# Fitting a minibinder to a BetI-type repressor

The surface this binder covers is built from helices and the loops beside them, with exposed nonpolar side chains set among histidines and acidic residues. It belongs to a BetI-type transcriptional repressor C-terminal domain-containing protein from Rhodococcus hoagii.

Target sequence: MRHYFPNSEDMLAEALSLARAQQRRRIDSMVVSATPQQHVKQLWREALPLTEESRLEAQVWLAVQVAIKTTRVAEVLDSIDAELDHLCEWTATVLAPASAPAVTGAEIRAFTDGLTMNAVLRPRTFSFDQVAILFDSYLARLQ

Starting minibinder, 64 residues: MRRKRPEESFGYRSYGDVAIAYRKEGKEKAAELAEEVIRRAREENIDEEQVRSYLEEVKKAARA

Predicted complex (target, then binder):
């Protein structure tokens, strides 16, 4: 039983939980969208590294991805993955027409994870403005 | 009237579940999930009419 943070895994789990709470607070304070399409776009603006705050949150998420994972860290990450997979599937559902060749939630997840990773690792190429442009262009192609 | 904070009681996940069901699981499952969202709204004293209106928009978007 632990009474402090004796190793880096506990610190990573806590950091990840704090980053998640920060993002959730921004989402909870959003003005309710008029349409589901606007709603998912607003959610993505809070999830993507479009500000210093959200890029720091993405940095924590990426650091966890490359670390040796304890059961606790893995559980937190599994929960985040479930939320992201769900957001991706919801995005596909409300933005891509049912009659067109479907983009899957998995394809959206692959694009947004790649975009996030590049924004963290290559910020001079993937500035906040460039991240927003690439994402908006991608979503426009789904509609 | 009392102030309600729908965001504390309803995450976007509940609406997403309904949307995905309309697209991939069928109308019966989607209606079941929508009624669950409405029941939660009632239990948490959230404006039921606003929730129903948004659920109609969700249905329209998922079927487009």
């Amino acid at each position: 039983m632990r009474h402090y943070f004796p190793n880096s895994e506990d610190m990573l789990a806590e950091a990840l939980s704090l980053a998640r709470a920060q993002q959730r607070r921004r989402i909870d304070s959003m003005v309710v969208s008029a349409t589901p399409q606007q709603h998912v776009k607003q959610l993505w603006r809070e999830a993507l590294p479009l500000t210093e705050e959200s890029r720091l949150e993405a940095q924590v998420w990426l650091a966890v991805q490359v670390a040796i994972k304890t059961t606790r860290v893995a559980e937190v990450l599994d929960s985040i993955d479930a939320e992201l997979d769900h957001l991706c599937e919801w995005t596909a559902t409300v933005l891509a027409p049912a009659s067109a060749p479907a983009v899957t939630g998995a394809e959206i997840r692959a694009f947004t994870d790649g975009l996030t990773m590049n924004a963290v690792l290559r910020p001079r190429t993937f500035s906040f403005d460039q991240v927003a442009i690439l994402f908006d262009s991608y979503l426009a192609r789904l509609q | 009237m009392r102030r309600k904070r729908p965001e504390e009681s309803f995450g976007y996940r509940s609406y997403g579940d309904v949307a995905i069901a309309y697209r991939k699981e069928g109308k019966e499952k989607a209606a079941e999930l929508a009624e669950e969202v409405i029941r939660r709204a009632r239990e948490e004293n959230i404006d039921e009419e606003q929730v129903r209106s948004y659920l109609e928009e969700v249905k329209k978007a998922a079927r487009a």

At the outset, the binder's first helix lies along the target's His86, Glu89, Trp90 and Thr93. Its third helix covers a neighbouring patch, with Tyr54, Glu57 and Val58 gathered around the target's Pro36 and Ala61 resting on the target's Val94.

Each variant is made from the best design so far and compared with it. All structures and all shifts in binding described here are computational predictions, with no measurements to confirm them.

## 1. Y54F and V58N

Pairing Y54F with V58N gives a variant that scores far below the starting design. In the binder's third helix, Tyr54 lies against the target's Ala34, Thr35 and Pro36 and hydrogen bonds to His39, while Val58 touches Pro36. The variant removes a hydroxyl from one and makes the other polar. It has no reliable docked structure, so neither mutation can be singled out, and both are dropped.

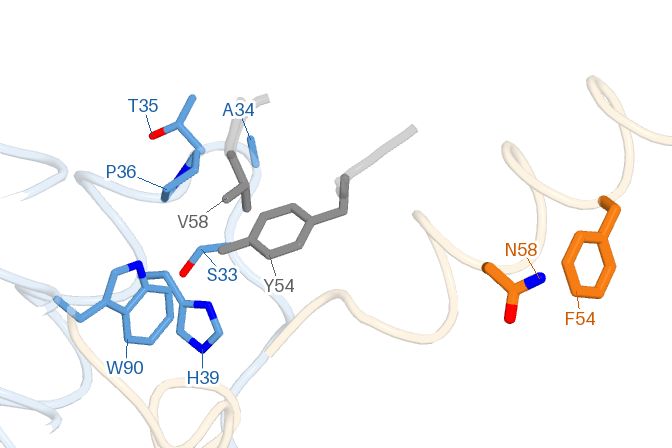
Y54F and V58N laid onto the earlier design's pose near the target's Pro36, His39 and Trp90, with old side chains gray, new ones orange and target residues blue. Dashes in these pictures mark polar contacts in a single prediction; a bond that most other predictions lack is treated as absent in the text.

## 2. E7S and Y54F

The combination of E7S and Y54F is expected to enhance affinity. Phe54 gives up the hydrogen bond to the target's His39 but still packs against it, along with Ser33, Thr35 and Pro36. Ser7, in the binder's N-terminal loop, only grazes the target.

Its neighbours do more: Pro6 now meets the target's Val32, and Glu8 contacts Ile27 and forms a backbone hydrogen bond with Met30. Removing a negative charge near the target's Asp28 may help the loop settle, though either mutation could be responsible. Both are kept.

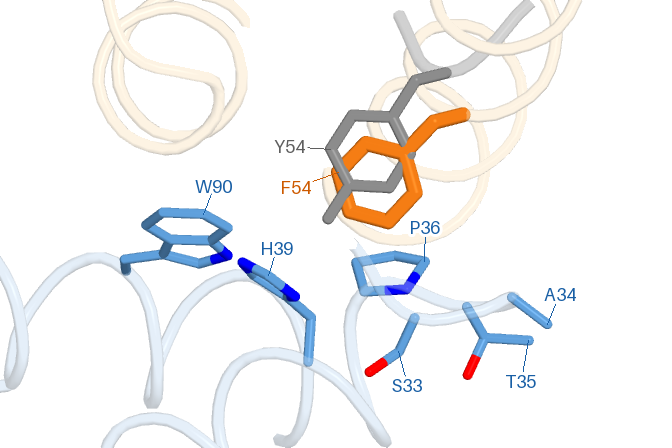
Y54F beside the target's Ser33, Thr35, Pro36 and His39.

## 3. S9N

S9N ranks lower than the best design so far. The binder's Ser9 sits against the target's Asp28, whereas Asn9 finds no lasting contact. Next door, Glu8 loses its hold on the target's Ile27, Met30 and His39. The larger side chain probably fits less well here and unsettles the surrounding loop, so serine stays.

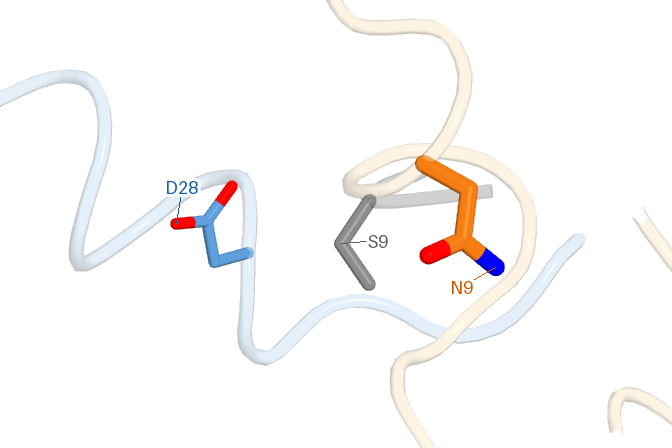
S9N near the target's Asp28.

## 4. S9N and V58N

With S9N and V58N together, predicted affinity falls sharply. Neither asparagine keeps its predecessor's contact, with the target's Asp28 and Pro36 respectively. The binder shifts position, and its Arg23 lets go of the target's Thr93, Ala96 and Ala98. The setback is larger than with S9N alone, which suggests that V58N adds to the damage. Neither is retained.

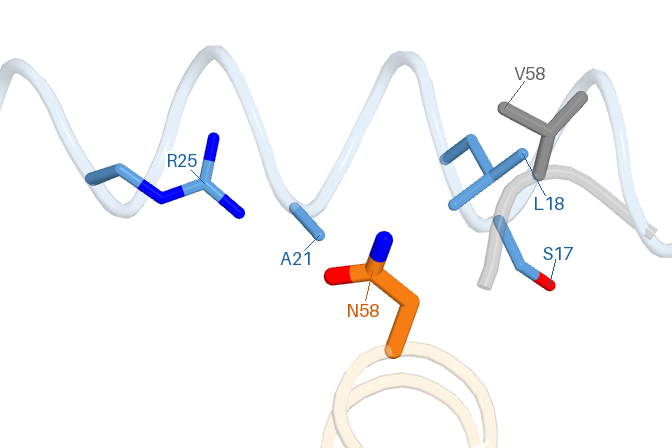
V58N with the old binder laid onto the new pose, near the target's Ser17, Leu18, Ala21 and Arg25.

## 5. P6I and D17Y

The variant carrying P6I and D17Y scores below the best design so far and is set aside. The binder's Pro6 packs against the target's Val32 and shares a backbone hydrogen bond with it. Ile6 does neither, and the backbone link from Glu8 to the target's Met30 also disappears. Proline's rigidity may help hold this loop in shape.

In the first helix, Tyr17 trades Asp17's hydrogen bond to the target's His86 for simple packing, while the binder's Arg13 gains a bond to that histidine. Either mutation could account for the decline.

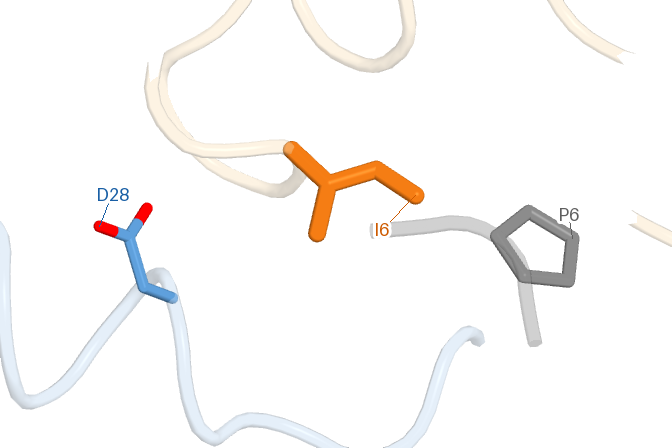
P6I near the target's Asp28, with the old binder laid onto the new pose.

## 6. V58N

On its own, V58N is expected to reduce affinity severely, and it is not adopted. Valine offers a compact nonpolar surface to the ring of the target's Pro36, whereas an asparagine amide needs hydrogen-bonding partners. No dependable pose emerges to show what Asn58 does, but in this sequence it apparently cannot make up for the valine.

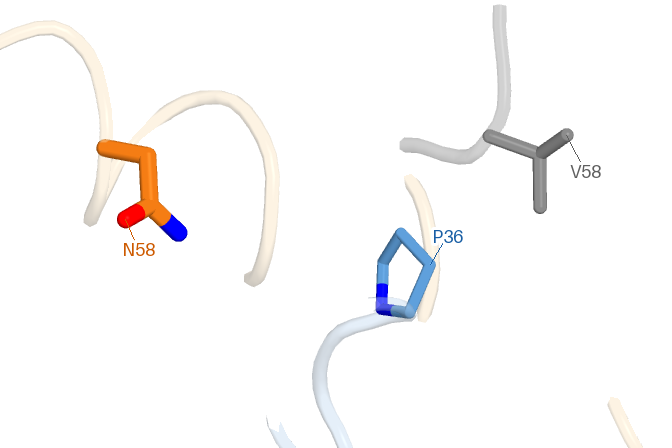
V58N by the target's Pro36, with the variant laid onto the earlier design's pose.

## 7. E36K

E36K ranks lower, leaving the best design so far unchanged. This charge reversal is in the binder's second helix, where neither glutamate nor lysine steadily touches the target. The binder's Tyr15 loses contact with the target's Val32, but nothing at the mutated site explains why.

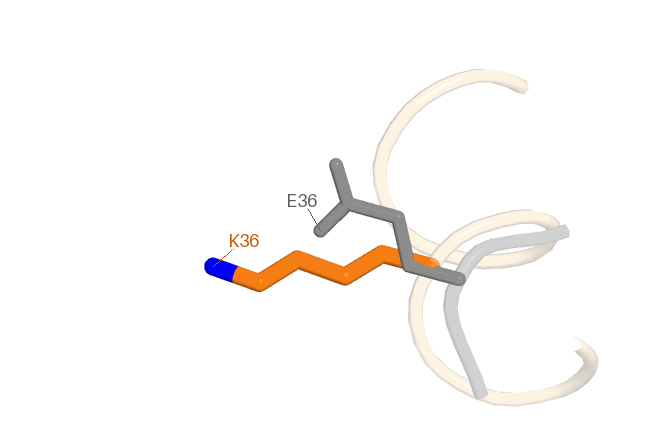
E36K on the binder, with no target residue close enough to be drawn.

## 8. R3K

The conservative swap R3K scores above the best design so far and is carried forward. Both side chains are positive, and neither makes a persistent target contact from this spot near the binder's N-terminus. Elsewhere, Phe54 picks up aromatic packing with the target's Trp90. That could be useful, although how the mutation brings it about is unclear.

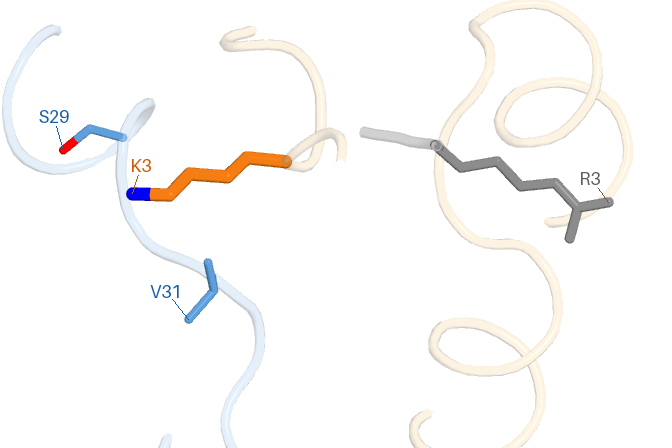
R3K near the target's Ser29 and Val31, with the old binder laid onto the new pose.

## 9. E57L and A61S

Introducing E57L and A61S drops the design far down the ranking. Leu57 touches the target's Pro36 just as Glu57 does, so the more hydrophobic side chain gains no new partner. Ser61 also meets Pro36, abandoning the contact between Ala61 and the target's Val94.

The binder's Tyr15 and Phe54 lose the target's Val32 and Trp90, respectively. The third helix may be seated less well, through either mutation, and both are discarded.

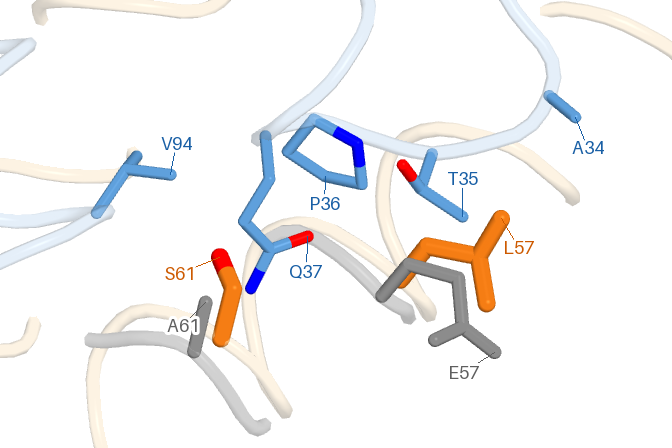
E57L and A61S near the target's Pro36, Gln37 and Val94.

## 10. S7L and R13L

Two leucines, S7L and R13L, are expected to reduce affinity substantially. Leu7 brushes the target's Val32 where Ser7 brushes Asp28, a marginal contact either way. The clearer loss is in the binder's first helix: Arg13 packs against the target's His86 and hydrogen bonds to it through the backbone, while Leu13 does not engage. Phe54 also parts from the target's Trp90. Losing the arginine is a plausible cause, though it is not tested alone. Neither leucine stays.

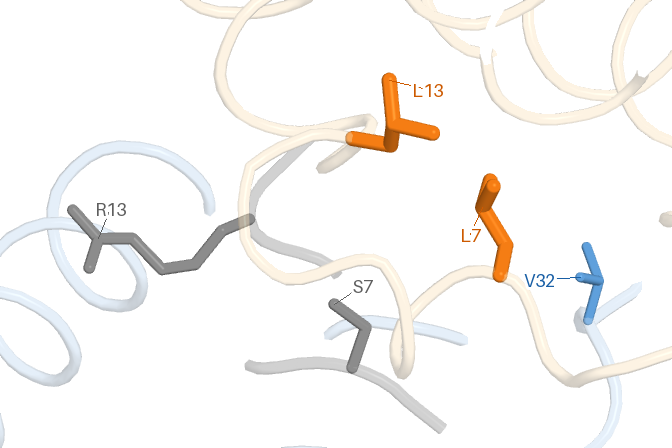
S7L and R13L with the old binder laid onto the new pose, showing the target's Val32.

## 11. G16E, I20E and F54G

The triple mutant G16E, I20E and F54G scores far below the best design so far and is dropped. It yields no trustworthy pose, but the old contacts suggest why. The binder's Gly16 lies close to the target's His86 and Trp90, and Ile20 rests on Glu89 and Trp90. Glutamates here would bring negative charge beside an acid and an aromatic ring. F54G, meanwhile, removes a side chain that spans the target's Val32, Pro36, His39 and Trp90. Any of the three could be costly.

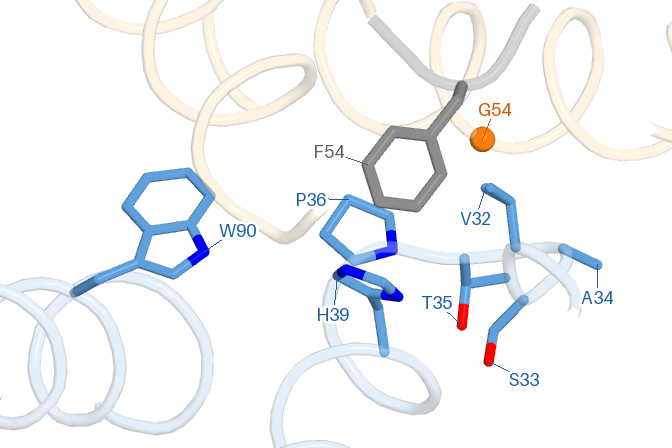
F54G amid the target's Val32, Pro36, His39 and Trp90.

## 12. K3L, S7D and E8Q

Rewriting the binder's N-terminal loop with K3L, S7D and E8Q leads to a much lower rank. Position 3 remains out of contact. Asp7 skims the target's Asp28, Met30 and Val32, and Gln8 only skims Met30, although Glu8 has no stable contact in the best design so far either.

Placing an acid near Asp28 may be unfavourable. The binder's Tyr15 and Phe54 also lose the target's Val32 and Trp90, and new contacts from Ile20 to His86 and Phe54 to Ala34 do not appear to compensate. None of the mutations is kept.

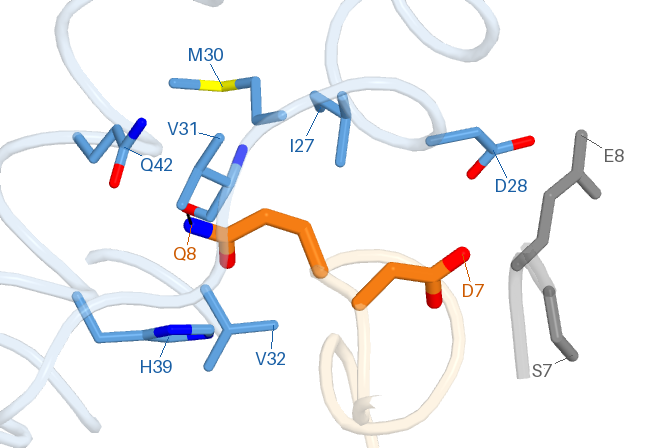
S7D and E8Q near the target's Asp28, Met30 and Val32, with the old binder laid onto the new pose.

## 13. K4I, K24R and A61M

A large reduction in affinity is expected from K4I, K24R and A61M, so all are left behind. Locally, they look harmless. Ile4 gains a glancing contact with the target's Val32, Arg24 preserves Lys24's salt bridge to Glu89, and Met61 reaches Thr93 as well as Val94. Yet the binder's Phe54 comes off the target's Trp90. The bulkier methionine might prop the third helix away, but the contacts do not settle the cause.

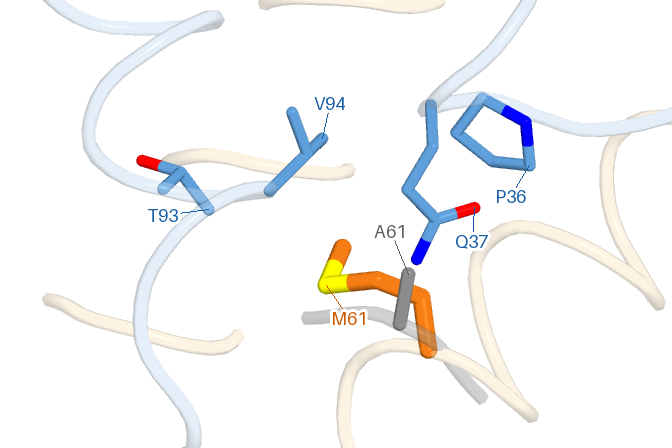
A61M beside the target's Thr93 and Val94.

## 14. K3E, S7L and E44R

K3E, S7L and E44R together score below the best design so far and are not taken up. Binder positions 3 and 44 reverse charge without engaging the target, and Leu7 loses serine's faint contact with the target's Asp28. The binder's Tyr15 and Phe54 again separate from the target's Val32 and Trp90, so the effect seems indirect.

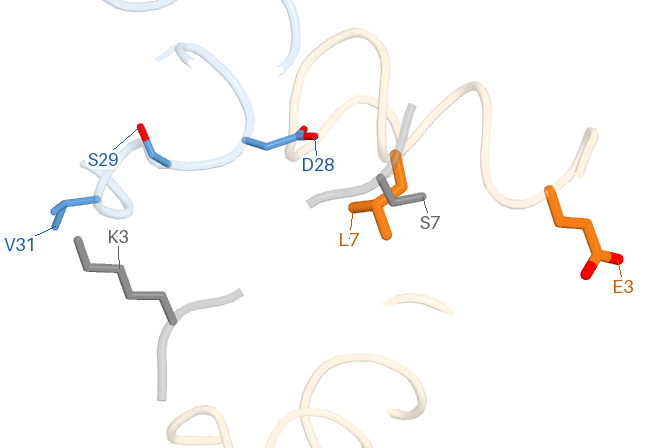
K3E and S7L near the target's Asp28, Ser29 and Val31.

## 15. R23W and V58F

The aromatic pair R23W and V58F ranks far lower, with no credible docking arrangement, and is rejected. The binder's Arg23 hydrogen bonds to the backbone of the target's Thr93 and Ala96 and lies against Ala98. Tryptophan cannot match arginine's flexible reach or its multiple hydrogen-bond donors. Phe58 may also be too large for valine's place against the target's Pro36.

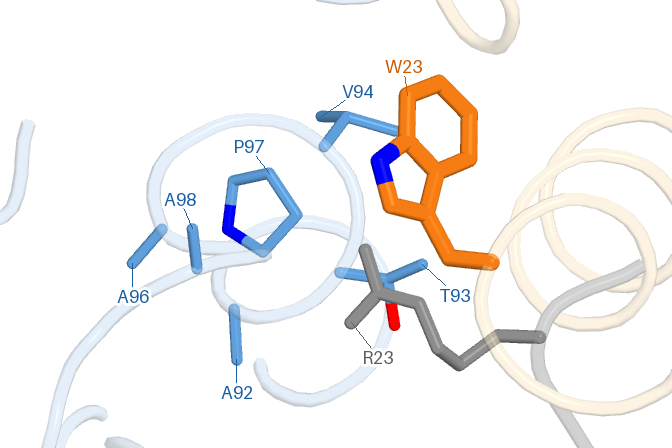
R23W near the target's Thr93, Ala96 and Ala98.

## 16. Q50A, V58N and K59I

Combining Q50A, V58N and K59I in the third helix is expected to enhance affinity, and all three go forward. Asn58 maintains the packing against the target's Pro36 and adds a hydrogen bond to Trp90. The binder's Ser9 also gains a backbone hydrogen bond with the target's Asp28. Positions 50 and 59 make no regular target contact before or after.

Here the asparagine has a polar partner, unlike in the earlier, poorly scoring V58N variants. Ala50, Ile59 or the previously adopted Lys3 may help position it, but their contributions cannot be separated.

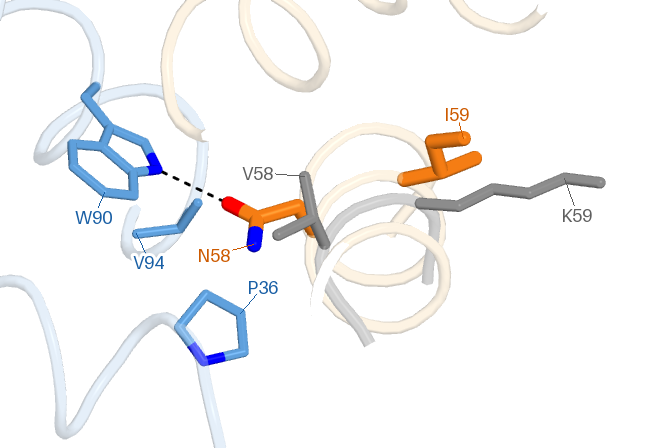
V58N and K59I near the target's Pro36, Trp90 and Val94.

## 17. R2E and Y12G

With R2E and Y12G, the design ranks higher and becomes the best design so far. Binder position 2 stays clear of the target. Tyr12, which began against the target's Leu43 and Trp90, by now lies on Arg24 and Glu83 and hydrogen bonds to the latter. Glycine surrenders those contacts, while the binder's Glu8 gains packing against the target's His39. A more flexible loop may fit better, though the charge reversal could also contribute.

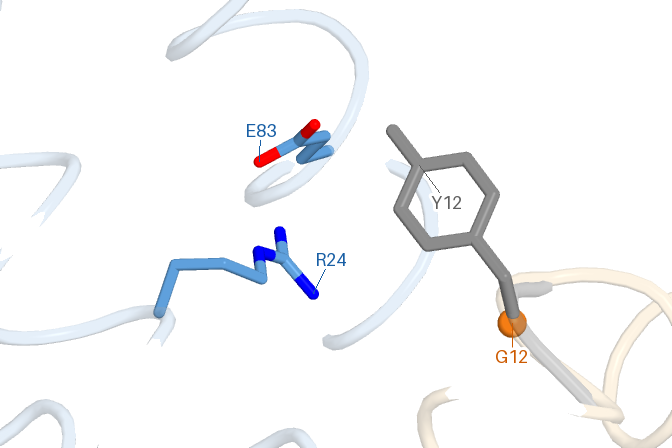
Y12G near the target's Arg24 and Glu83.

## 18. E8S, S9R and N58V

The variant with E8S, S9R and N58V scores far below the best design so far and is not kept. Ser8 retains the hydrogen bonds to the target's Met30 and His39 and the contact with Ile27, but loses Glu8's packing against Asp28, His39 and Leu43. Arg9 keeps the backbone pairing with the target's Asp28 while losing Ser9's additional hydrogen bond, and forms no salt bridge in return.

Val58 still touches the target's Pro36 but cannot hydrogen bond to Trp90, and the binder's Phe54 exchanges Trp90 for Thr35. The decline may reflect several of these losses together.

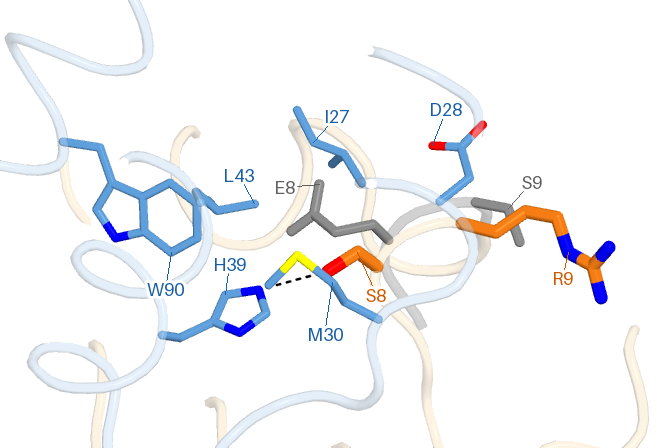
E8S and S9R near the target's Ile27, Asp28, Met30, His39 and Leu43.

## What this target wants from a binder

The best design overall is variant 17, which ranks far higher than the start and has a confidently predicted interface. It carries R2E, R3K, E7S, Y12G, Q50A, Y54F, V58N and K59I.

Final sequence: MEKKRPSESFGGRSYGDVAIAYRKEGKEKAAELAEEVIRRAREENIDEEAVRSFLEENIKAARA

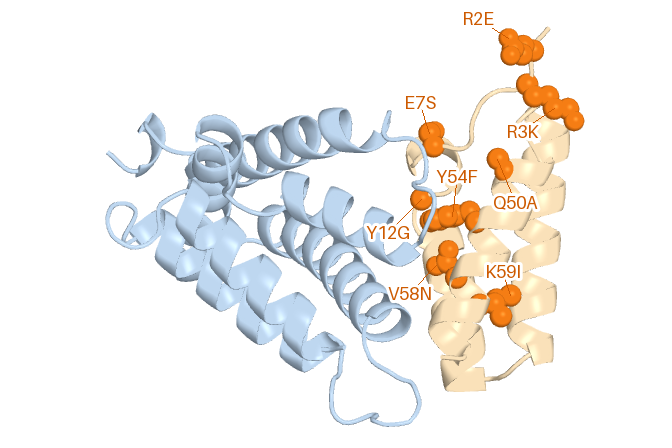
The final complex, with the target pale blue, the binder pale orange and side chains that differ from the start shown as orange spheres.

The predictions favor an N-terminal loop that pairs backbone to backbone with the target: the binder's Pro6 with Val32, Glu8 with Met30 and Ser9 with Asp28. Glutamate at position 8 also reaches the target's His39 and Leu43, and a small serine suits position 9.

In the first helix, they favor keeping Arg13 and Asp17 at the target's His86, a positive residue at position 24 opposite Glu89, and Arg23 against the backbone of Thr93 and Ala96. The binder's Tyr15 and Ile20 supply hydrophobic cover for the target's Trp90.

In the third helix, the preference is for an aromatic Phe54 bridging the target's Pro36, His39 and Trp90, with Glu57 on Pro36 and a small Ala61 on Val94. Position 58 needs a compact side chain against Pro36, and asparagine is favored only in the setting where it also hydrogen bonds to Trp90.

The predictions argue against enlarging position 9, and less directly, since the mutations come in groups, against acids at positions 7, 16 and 20, bulk at 58 or 61, and replacing Arg13 or Arg23. Simply adding hydrophobic residues is not favored, and many lower-ranking variants share one warning sign: the binder's Phe54 slipping off the target's Trp90.